The binder covers a surface of a bacterial YbhB/YbcL family Raf kinase inhibitor-like protein that is built mostly from loops, with acidic side chains, exposed backbone and some nonpolar patches. It is a 94-residue minibinder with three helices and a short C-terminal tail. All structures and binding changes described here come from computation, not laboratory measurement.

Target sequence: MQLTSSSFQQGAEIPEYYTSDGEDASPELSWRDAPSGTKSFALIVHDPDAPRPGGFTHWTVYNIPPETGHIEENVPDTERVTGLGMQGKNDGGKIGYMGPAPPSGTHRYFFRLYALDTMLHLGVRATHKEVGDAIKGHVLAQAELMGTYQNKKERAA

Starting binder sequence: QKITFEEFKRLAQELKDLRKKLKASTSIEEALKYYQKMLKVVDKMLNVDVDSLTEEQKKEYLKSVRNSFNNATKVFQRQVFKLEALANGEPPYY

The two are predicted to dock like this:
């Protein structure tokens, strides 16, 4: 299973449009080669370099339909998204995608997609911990896309 | 009252200018003021005479309106997060 974006390549810098310095829009994502038996997908976007214990989770999407291989750019910040599934709370306490805003240095932002053998029995507004616990024992495959973003002040210097 | 595609583009520029003012706000009340102005601009952008557009222009128009609404909401929520974090002595960035 492979996860890509039309907006940045693996290991490349995430364009400003998808960050706090731009529009905070979620990037487009595409994937292929999900295993047979996939019943749903979950997506977790995580920064392990954030200056807090456990890092910072920027986006959680779950119960993505098994026929889905694509997430459009700039997903609205709603609990349910027609054609996509459900969005959880990010670690900023809001529903949906919260873009990169590293306070210093260059941070890594991991987009992790999980193909699951079940739908998750979670309500709206699930935390990344609740989603992470619910996927245990159900993961058929996973894929990862990593982008970076540098603090804007340090870029100018 | 229908607007021209040129008026739609002028409104899109006004929206960019309002976004800059929202990002520069120093209180939630000020951020909310600019957010409300942005929503009024987005509402006006809905009034384009769609029948006068090519199919390519229709796709661009619909994506632009959707993005304008989502982007207004996102910039407001980001600014509220930043201002609340600063008020609580917490990191405003991640």
């Amino acid at each position: 299973m492979q996860l890509t974006s039309s907006s940045f390549q693996q290991g490349a810098e995430i364009p400003e449009y998808y960050t706090s310095d731009g529009e905070d829009a979620s990037p487009e994502l595409s994937w292929r080669d999900a295993p047979s038996g996939t019943k749903s997908f979950a997506l977790i976007v995580h920064d392990p370099d954030a200056p807090r214990p456990g890092g910072f989770t920027h986006w959680t999407v779950y119960n993505i339909p098994p026929e889905t291989g694509h997430i459009e750019e700039n997903v609205p910040d709603t609990e349910r998204v027609t054609g996509l599934g459900m969005q959880g709370k990010n670690d900023g306490g809001k529903i949906g995608y919260m873009g990169p805003a590293p306070p210093s240095g260059t941070h890594r932002y991991f987009f992790r997609l999980y193909a699951l053998d079940t739908m998750l029995h979670l309500g709206v507004r699930a935390t990344h911990k609740e989603v992470g616990d619910a996927i245990k024992g159900h993961v058929l495959a996973q894929a990862e896309l990593m982008g970076t973003y540098q603090n804007k002040k340090e870029r100018a210097a | 009252q229908k607007i021209t595609f040129e008026e739609f583009k002028r409104l899109a520029q006004e929206l960019k200018d309002l976004r800059k003012k929202l990002k520069a706000s120093t209180s939630i009340e000020e951020a909310l003021k600019y957010y409300q102005k942005m929503l009024k601009v987005v509402d006006k952008m809905l009034n384009v005479d769609v029948d006068s557009l090519t199919e390519e222009q229709k796709k661009e128009y619909l994506k632009s309106v959707r993005n304008s609404f989502n982007n207004a909401t996102k910039v407001f929520q980001r600014q509220v997060f930043k201002l609340e974090a600063l008020a609580n002595g917490e990191p405003p960035y991640y």

Each step modifies the best design so far and is compared with it. Residues belong to the binder unless identified as the target's.

## Step 1: Arg78Ala + Tyr93Arg

Arg78, in helix 3, forms a salt bridge with target Asp24, hydrogen-bonds to the backbone of target Gly99 and rests against target Ser20 and Met98. Tyr93, in the tail, lies on target Ala101 and Pro103. The pair of substitutions is predicted to weaken binding and is dropped. Ala78 only grazes target Asp24, while Arg93 pairs with target Asp21 but leaves target Pro103. The new salt bridge apparently cannot repay these losses.

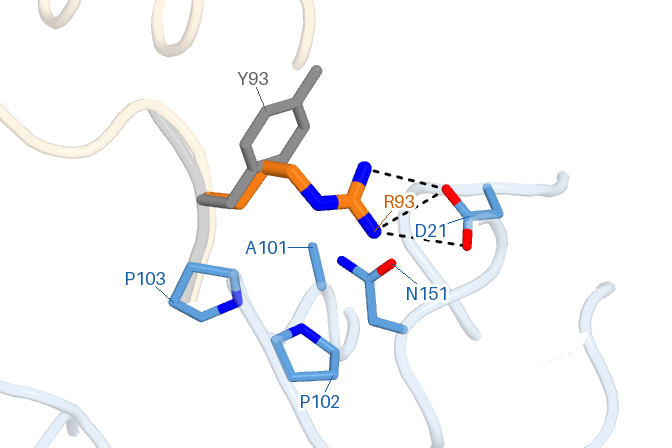
Tyr93Arg beside target Asp21, Ala101 and Pro103, with the old side chain gray, the new one orange and target residues blue. In every panel, a dashed line is a polar contact in that particular model; the text counts only contacts that most of the models share.

## Step 2: Lys23Glu + Tyr93Arg

Lys23, in helix 1, hydrogen-bonds to the backbone of target Asp21 and Gly22, and Tyr93 lies on target Ala101 and Pro103. These substitutions yield a much looser predicted binder and are discarded. Arg93 again pairs with target Asp21, but Glu23 finds no lasting partner. Glutamate cannot donate hydrogen bonds to backbone carbonyls and may be repelled by this acidic loop, although its effect is not isolated.

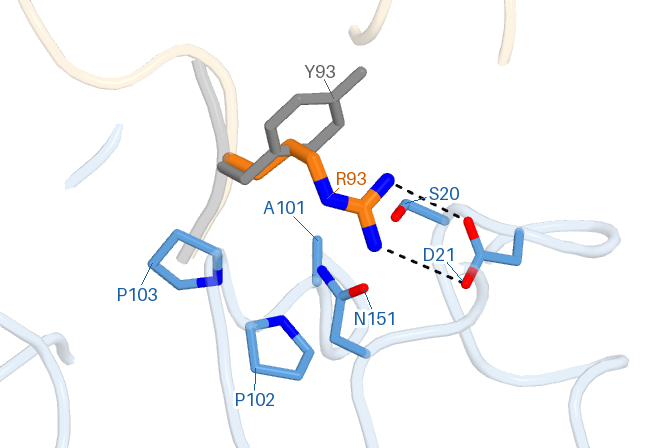
Tyr93Arg near target Asp21, Ala101 and Pro103.

## Step 3: Lys23Ala + Asn67Phe

Lys23 binds the backbone of target Asp21 and Gly22, while Asn67, in helix 3, hydrogen-bonds to target Asn74. In terms of predicted binding, this pair is a large setback and is not kept. The binder cannot be placed reliably, so its new contacts are unknown. Neither new side chain can form hydrogen bonds, and either loss could be responsible.

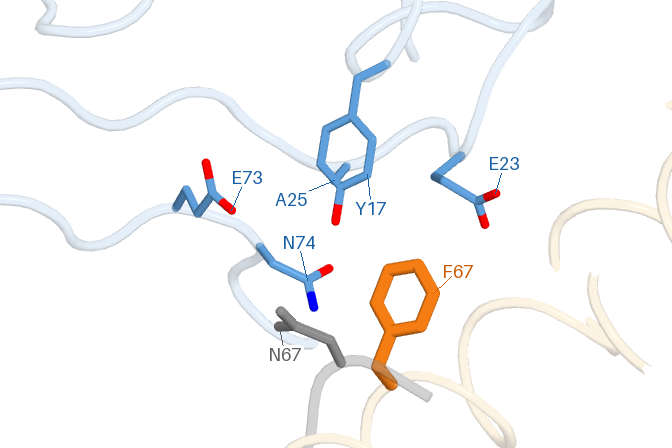
Asn67Phe near target Glu73 and Asn74.

## Step 4: Phe81Val

Phe81, in helix 3, sits against target Gly92 and Met98. With valine here, the binder is expected to bind much less strongly, so the starting design stands. Val81 makes no persistent contact, and Asn70 and Asn71 lose hydrogen bonds to target Asn74 and Tyr17, respectively. Valine is probably too short to reach the patch that the aromatic ring covers.

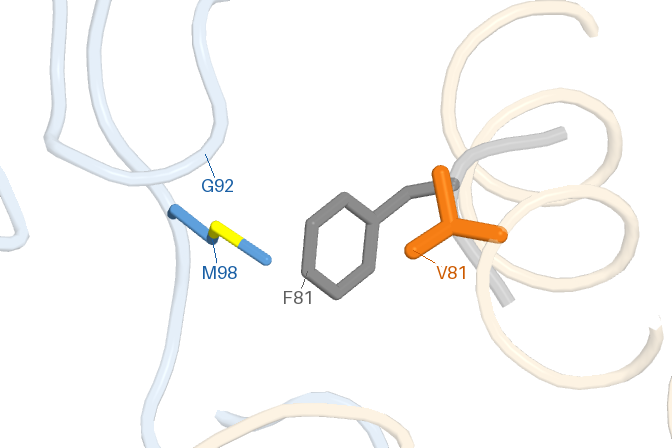
Phe81Val opposite target Gly92 and Met98.

## Step 5: Gln77Arg

Gln77, in helix 3, only brushes target Asp77. In the computational screen, Gln77Arg is predicted to strengthen binding, and it is carried forward. Arg77 forms a salt bridge with that aspartate and a hydrogen bond to the backbone of target Ile95, while Lys74 shifts its backbone hydrogen bond from target Tyr97 to target Val75. Arginine's reach and positive charge likely turn a marginal contact into an anchor.

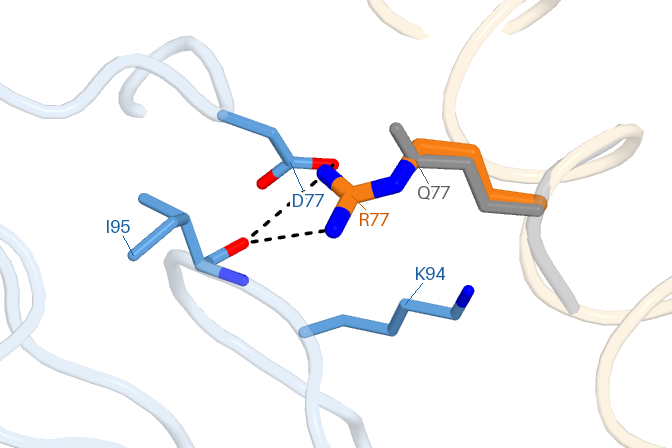
Gln77Arg with target Asp77, Lys94 and Ile95.

## Step 6: Phe81Trp

The Phe81 ring covers target Gly92 and Met98. Phe81Trp yields a much looser modelled complex and is rejected. Trp81 keeps both contacts, reaches target Lys94 and hydrogen-bonds to the backbone of target Gly92. Elsewhere, Tyr94 gains contact with target Ala50 and Pro51, and Asn70 leaves target Pro76. These contacts do not readily explain so large a decline.

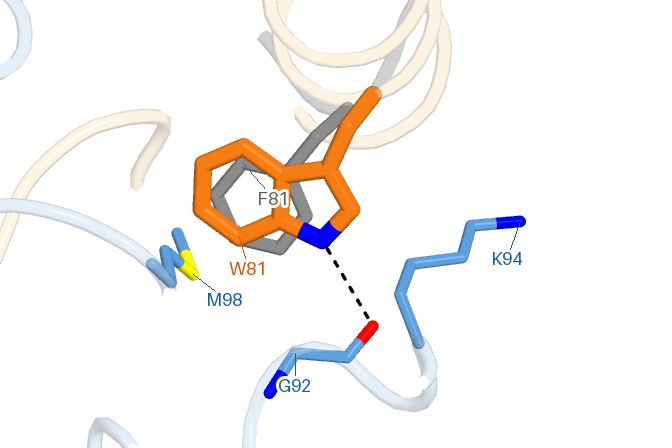
Phe81Trp with target Gly92, Lys94 and Met98.

## Step 7: Arg19Glu + Tyr93Leu

Arg19, in helix 1, forms a salt bridge with target Glu23, and Tyr93 rests on target Ala101 and Pro103. For predicted binding, the pair falls far behind the best design so far and is set aside. No dependable binding arrangement emerges. Placing a glutamate opposite target Glu23 plausibly causes repulsion, but the leucine may also contribute.

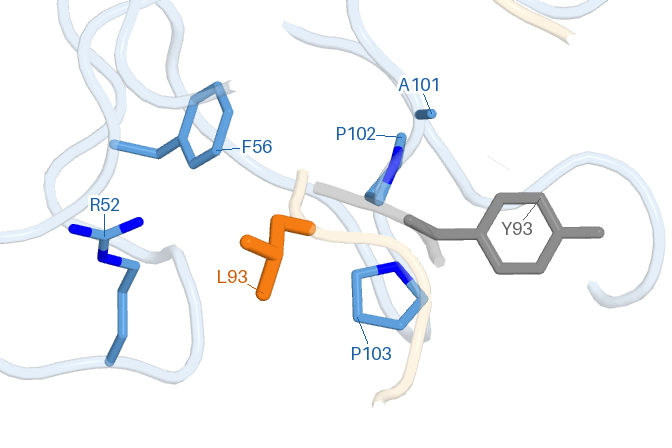
Tyr93Leu, laid onto the earlier design's pose, near target Ala101 and Pro103.

## Step 8: Leu32Lys + Asn67Asp

Leu32, in helix 2, has no regular contact with the target, whereas Asn67 hydrogen-bonds to target Asn74. Edited this way, the binder is expected to bind more strongly, and both substitutions are retained. Lys32 stays off the interface, and Asp67 preserves the hydrogen bond despite lying near the like-charged target Glu73. Arg77 gains contact with target Lys94. The contacts offer no clear cause for the gain, and neither substitution can be credited alone.

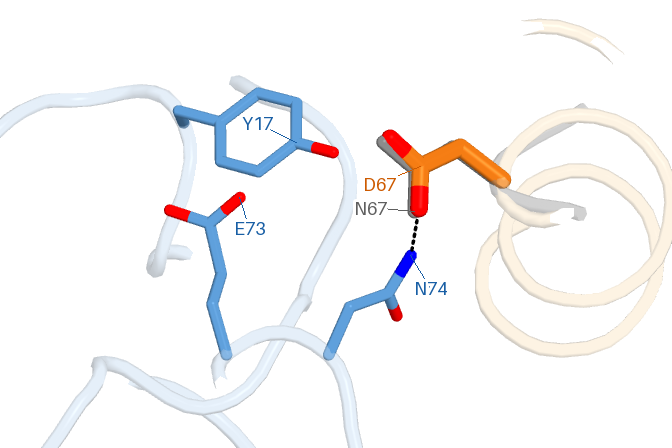
Asn67Asp with target Tyr17, Glu73 and Asn74.

## Step 9: Arg19Phe + Asn70Leu

Arg19 pairs with target Glu23, while Asn70, in helix 3, hydrogen-bonds to the backbone of target Asn74 and touches target Pro76. Together the substitutions are predicted to strengthen binding, and both are carried forward. Phe19 only skims target Glu23, and Leu70 nestles against target Asn74 and Pro76. Nonpolar packing beside the proline may outweigh the lost polar bonds, though the two effects cannot be separated. The Arg19 salt bridge appears dispensable here.

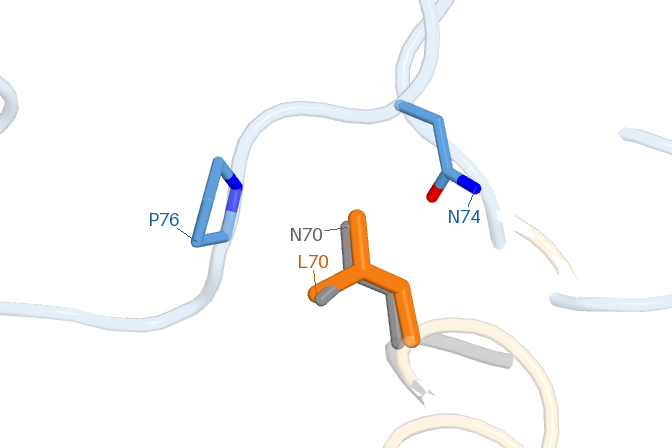
Asn70Leu against target Asn74 and Pro76.

## Step 10: Tyr93Glu + Tyr94Ile

Tyr93 lies on target Ala101 and Pro103. The terminal Tyr94 rests against target Arg52 and Phe56, and its backbone hydrogen-bonds to target Ala101 and Tyr109. The substitutions yield a binder predicted to be roughly equivalent to the best design so far, and are not adopted. Both new residues keep the packing partners, and Ile94 retains the bond to target Ala101 but not to target Tyr109. The tail's grip seems not to require aromatic rings.

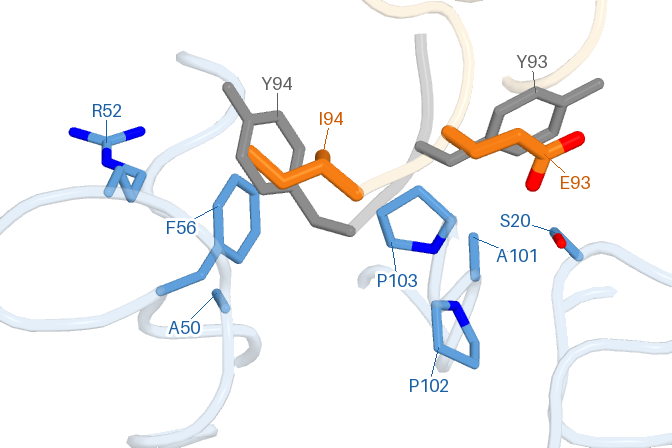
Tyr93Glu + Tyr94Ile near target Arg52, Phe56, Ala101 and Pro103.

## Step 11: Leu62Lys + Phe81Trp

Leu62, in helix 3, makes no sustained target contact, and Phe81 covers target Gly92 and Met98. In predicted binding, the pair is neither a clear gain nor a clear loss, and it is not kept. Lys62 remains unengaged, while Trp81 holds both contacts and hydrogen-bonds to the backbone of target Gly92. The contrast with step 6 suggests that tryptophan's effect depends on the rest of the binder.

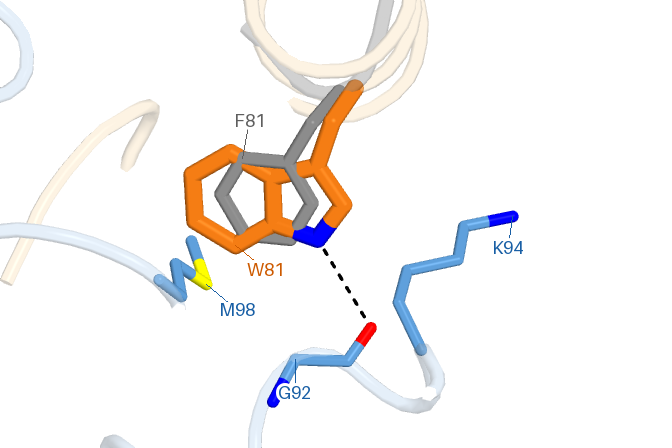
Phe81Trp beside target Gly92, Lys94 and Met98.

## Step 12: Val41Ile + Tyr94Ile

Val41, in helix 2, does not engage the target, whereas Tyr94 meets target Arg52, Phe56, Ala101 and Tyr109. With these substitutions the binder is expected to bind about as strongly, so the best design so far stands. Ile41 adds no contact, and Ile94 keeps only the packing against target Phe56 and the backbone bond to target Ala101. These may be enough to hold the terminus.

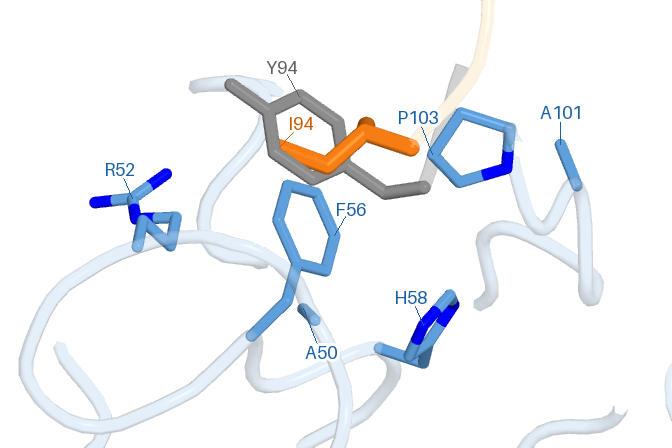
Tyr94Ile near target Arg52, Phe56 and Ala101.

## Step 13: Pro92Thr + Tyr94Ile

Pro92, in the tail, has no stable target partner, and Tyr94 has the same contacts as before. The pair is predicted to leave binding essentially unchanged and is not retained. Thr92 stays clear of the target, Ile94 again holds target Phe56 and Ala101, and Phe81 loses contact with target Gly92. Proline's rigidity does not appear essential here.

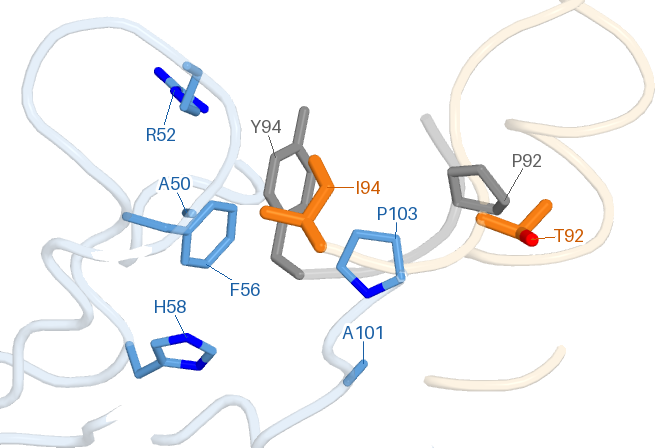
Pro92Thr + Tyr94Ile with target Arg52, Phe56, Ala101 and Pro103.

## Step 14: Phe81Trp + Tyr93Glu

Phe81 contacts target Gly92 and Met98, and Tyr93 contacts target Ala101 and Pro103. This combination yields a binder of about the same predicted strength and is not carried forward. All these contacts persist, and Trp81 adds packing against target Lys94 and a hydrogen bond to the backbone of target Gly92. The additions bring no evident net benefit.

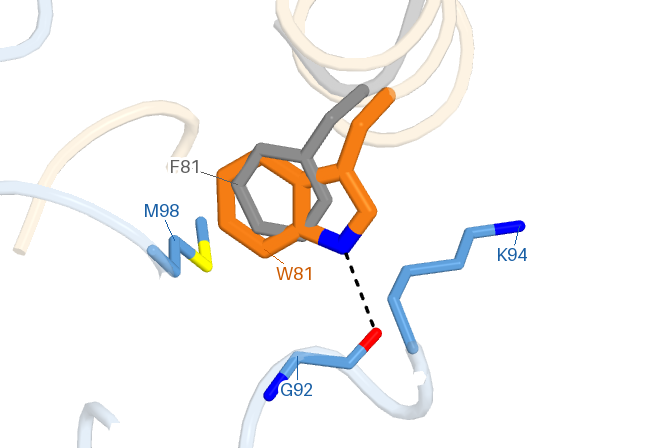
Phe81Trp against target Gly92, Lys94 and Met98.

## Step 15: Arg78Tyr

Arg78 bridges to target Asp24 and also contacts target Ser20, Met98 and Gly99. In terms of predicted binding, Arg78Tyr is a move backward and is rejected. Tyr78 still touches all these residues and hydrogen-bonds to the backbone of target Gly99, but cannot form the salt bridge. Lys23 and Arg77 also lose backbone hydrogen bonds to target Ser20 and Tyr97, respectively. Positive charge probably matters here, consistent with step 1.

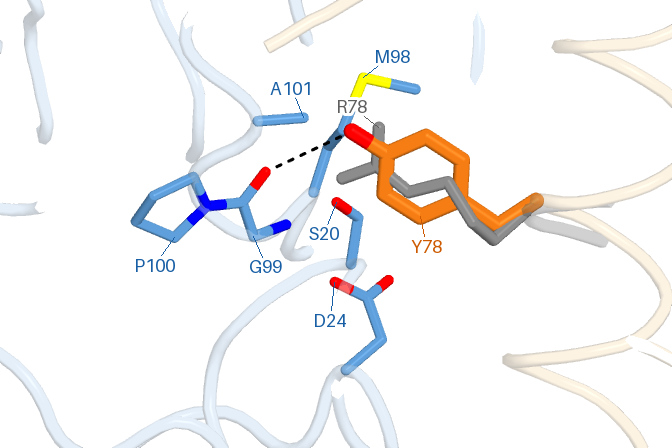
Arg78Tyr among target Ser20, Asp24, Met98 and Gly99.

## The final design and what the target favors

The best design overall comes from step 9 and carries Arg19Phe + Leu32Lys + Asn67Asp + Asn70Leu + Gln77Arg. It is predicted to bind far better than the starting design, with a confidently modelled interface.

Final binder sequence: QKITFEEFKRLAQELKDLFKKLKASTSIEEAKKYYQKMLKVVDKMLNVDVDSLTEEQKKEYLKSVRDSFLNATKVFRRQVFKLEALANGEPPYY

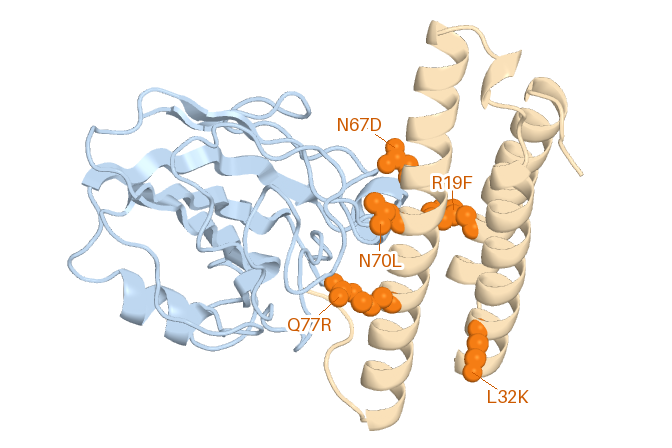
The whole final complex, with the target pale blue, the binder pale orange and side chains that differ from the start shown as orange spheres.

The predictions favor positive side chains along helix 3 facing the target's acidic loops. The clearest cases are Arg77 against target Asp77 and Arg78 against target Asp24. Lys74 also pairs with target Asp77, and Lys63 and Arg66 with target Glu73 and Glu72, though these positions are untested. Lys23 and Asp67 supply hydrogen bonds to the target's backbone and to target Asn74, respectively.

Nonpolar contacts complete the predicted interface, with phenylalanine at 81 over target Met98 and, on paired evidence only, leucine at 70 beside target Pro76. The tail is more permissive, accepting glutamate at 93 and isoleucine at 94 while it stays against target Ala101 and Phe56.

The predictions argue against shrinking residue 81 or removing the charge at 78, and tryptophan at 81 is at best neutral. Replacing Lys23 and introducing Glu19, Phe67, Arg93 or Leu93 also warrant caution, although each appears only in paired substitutions.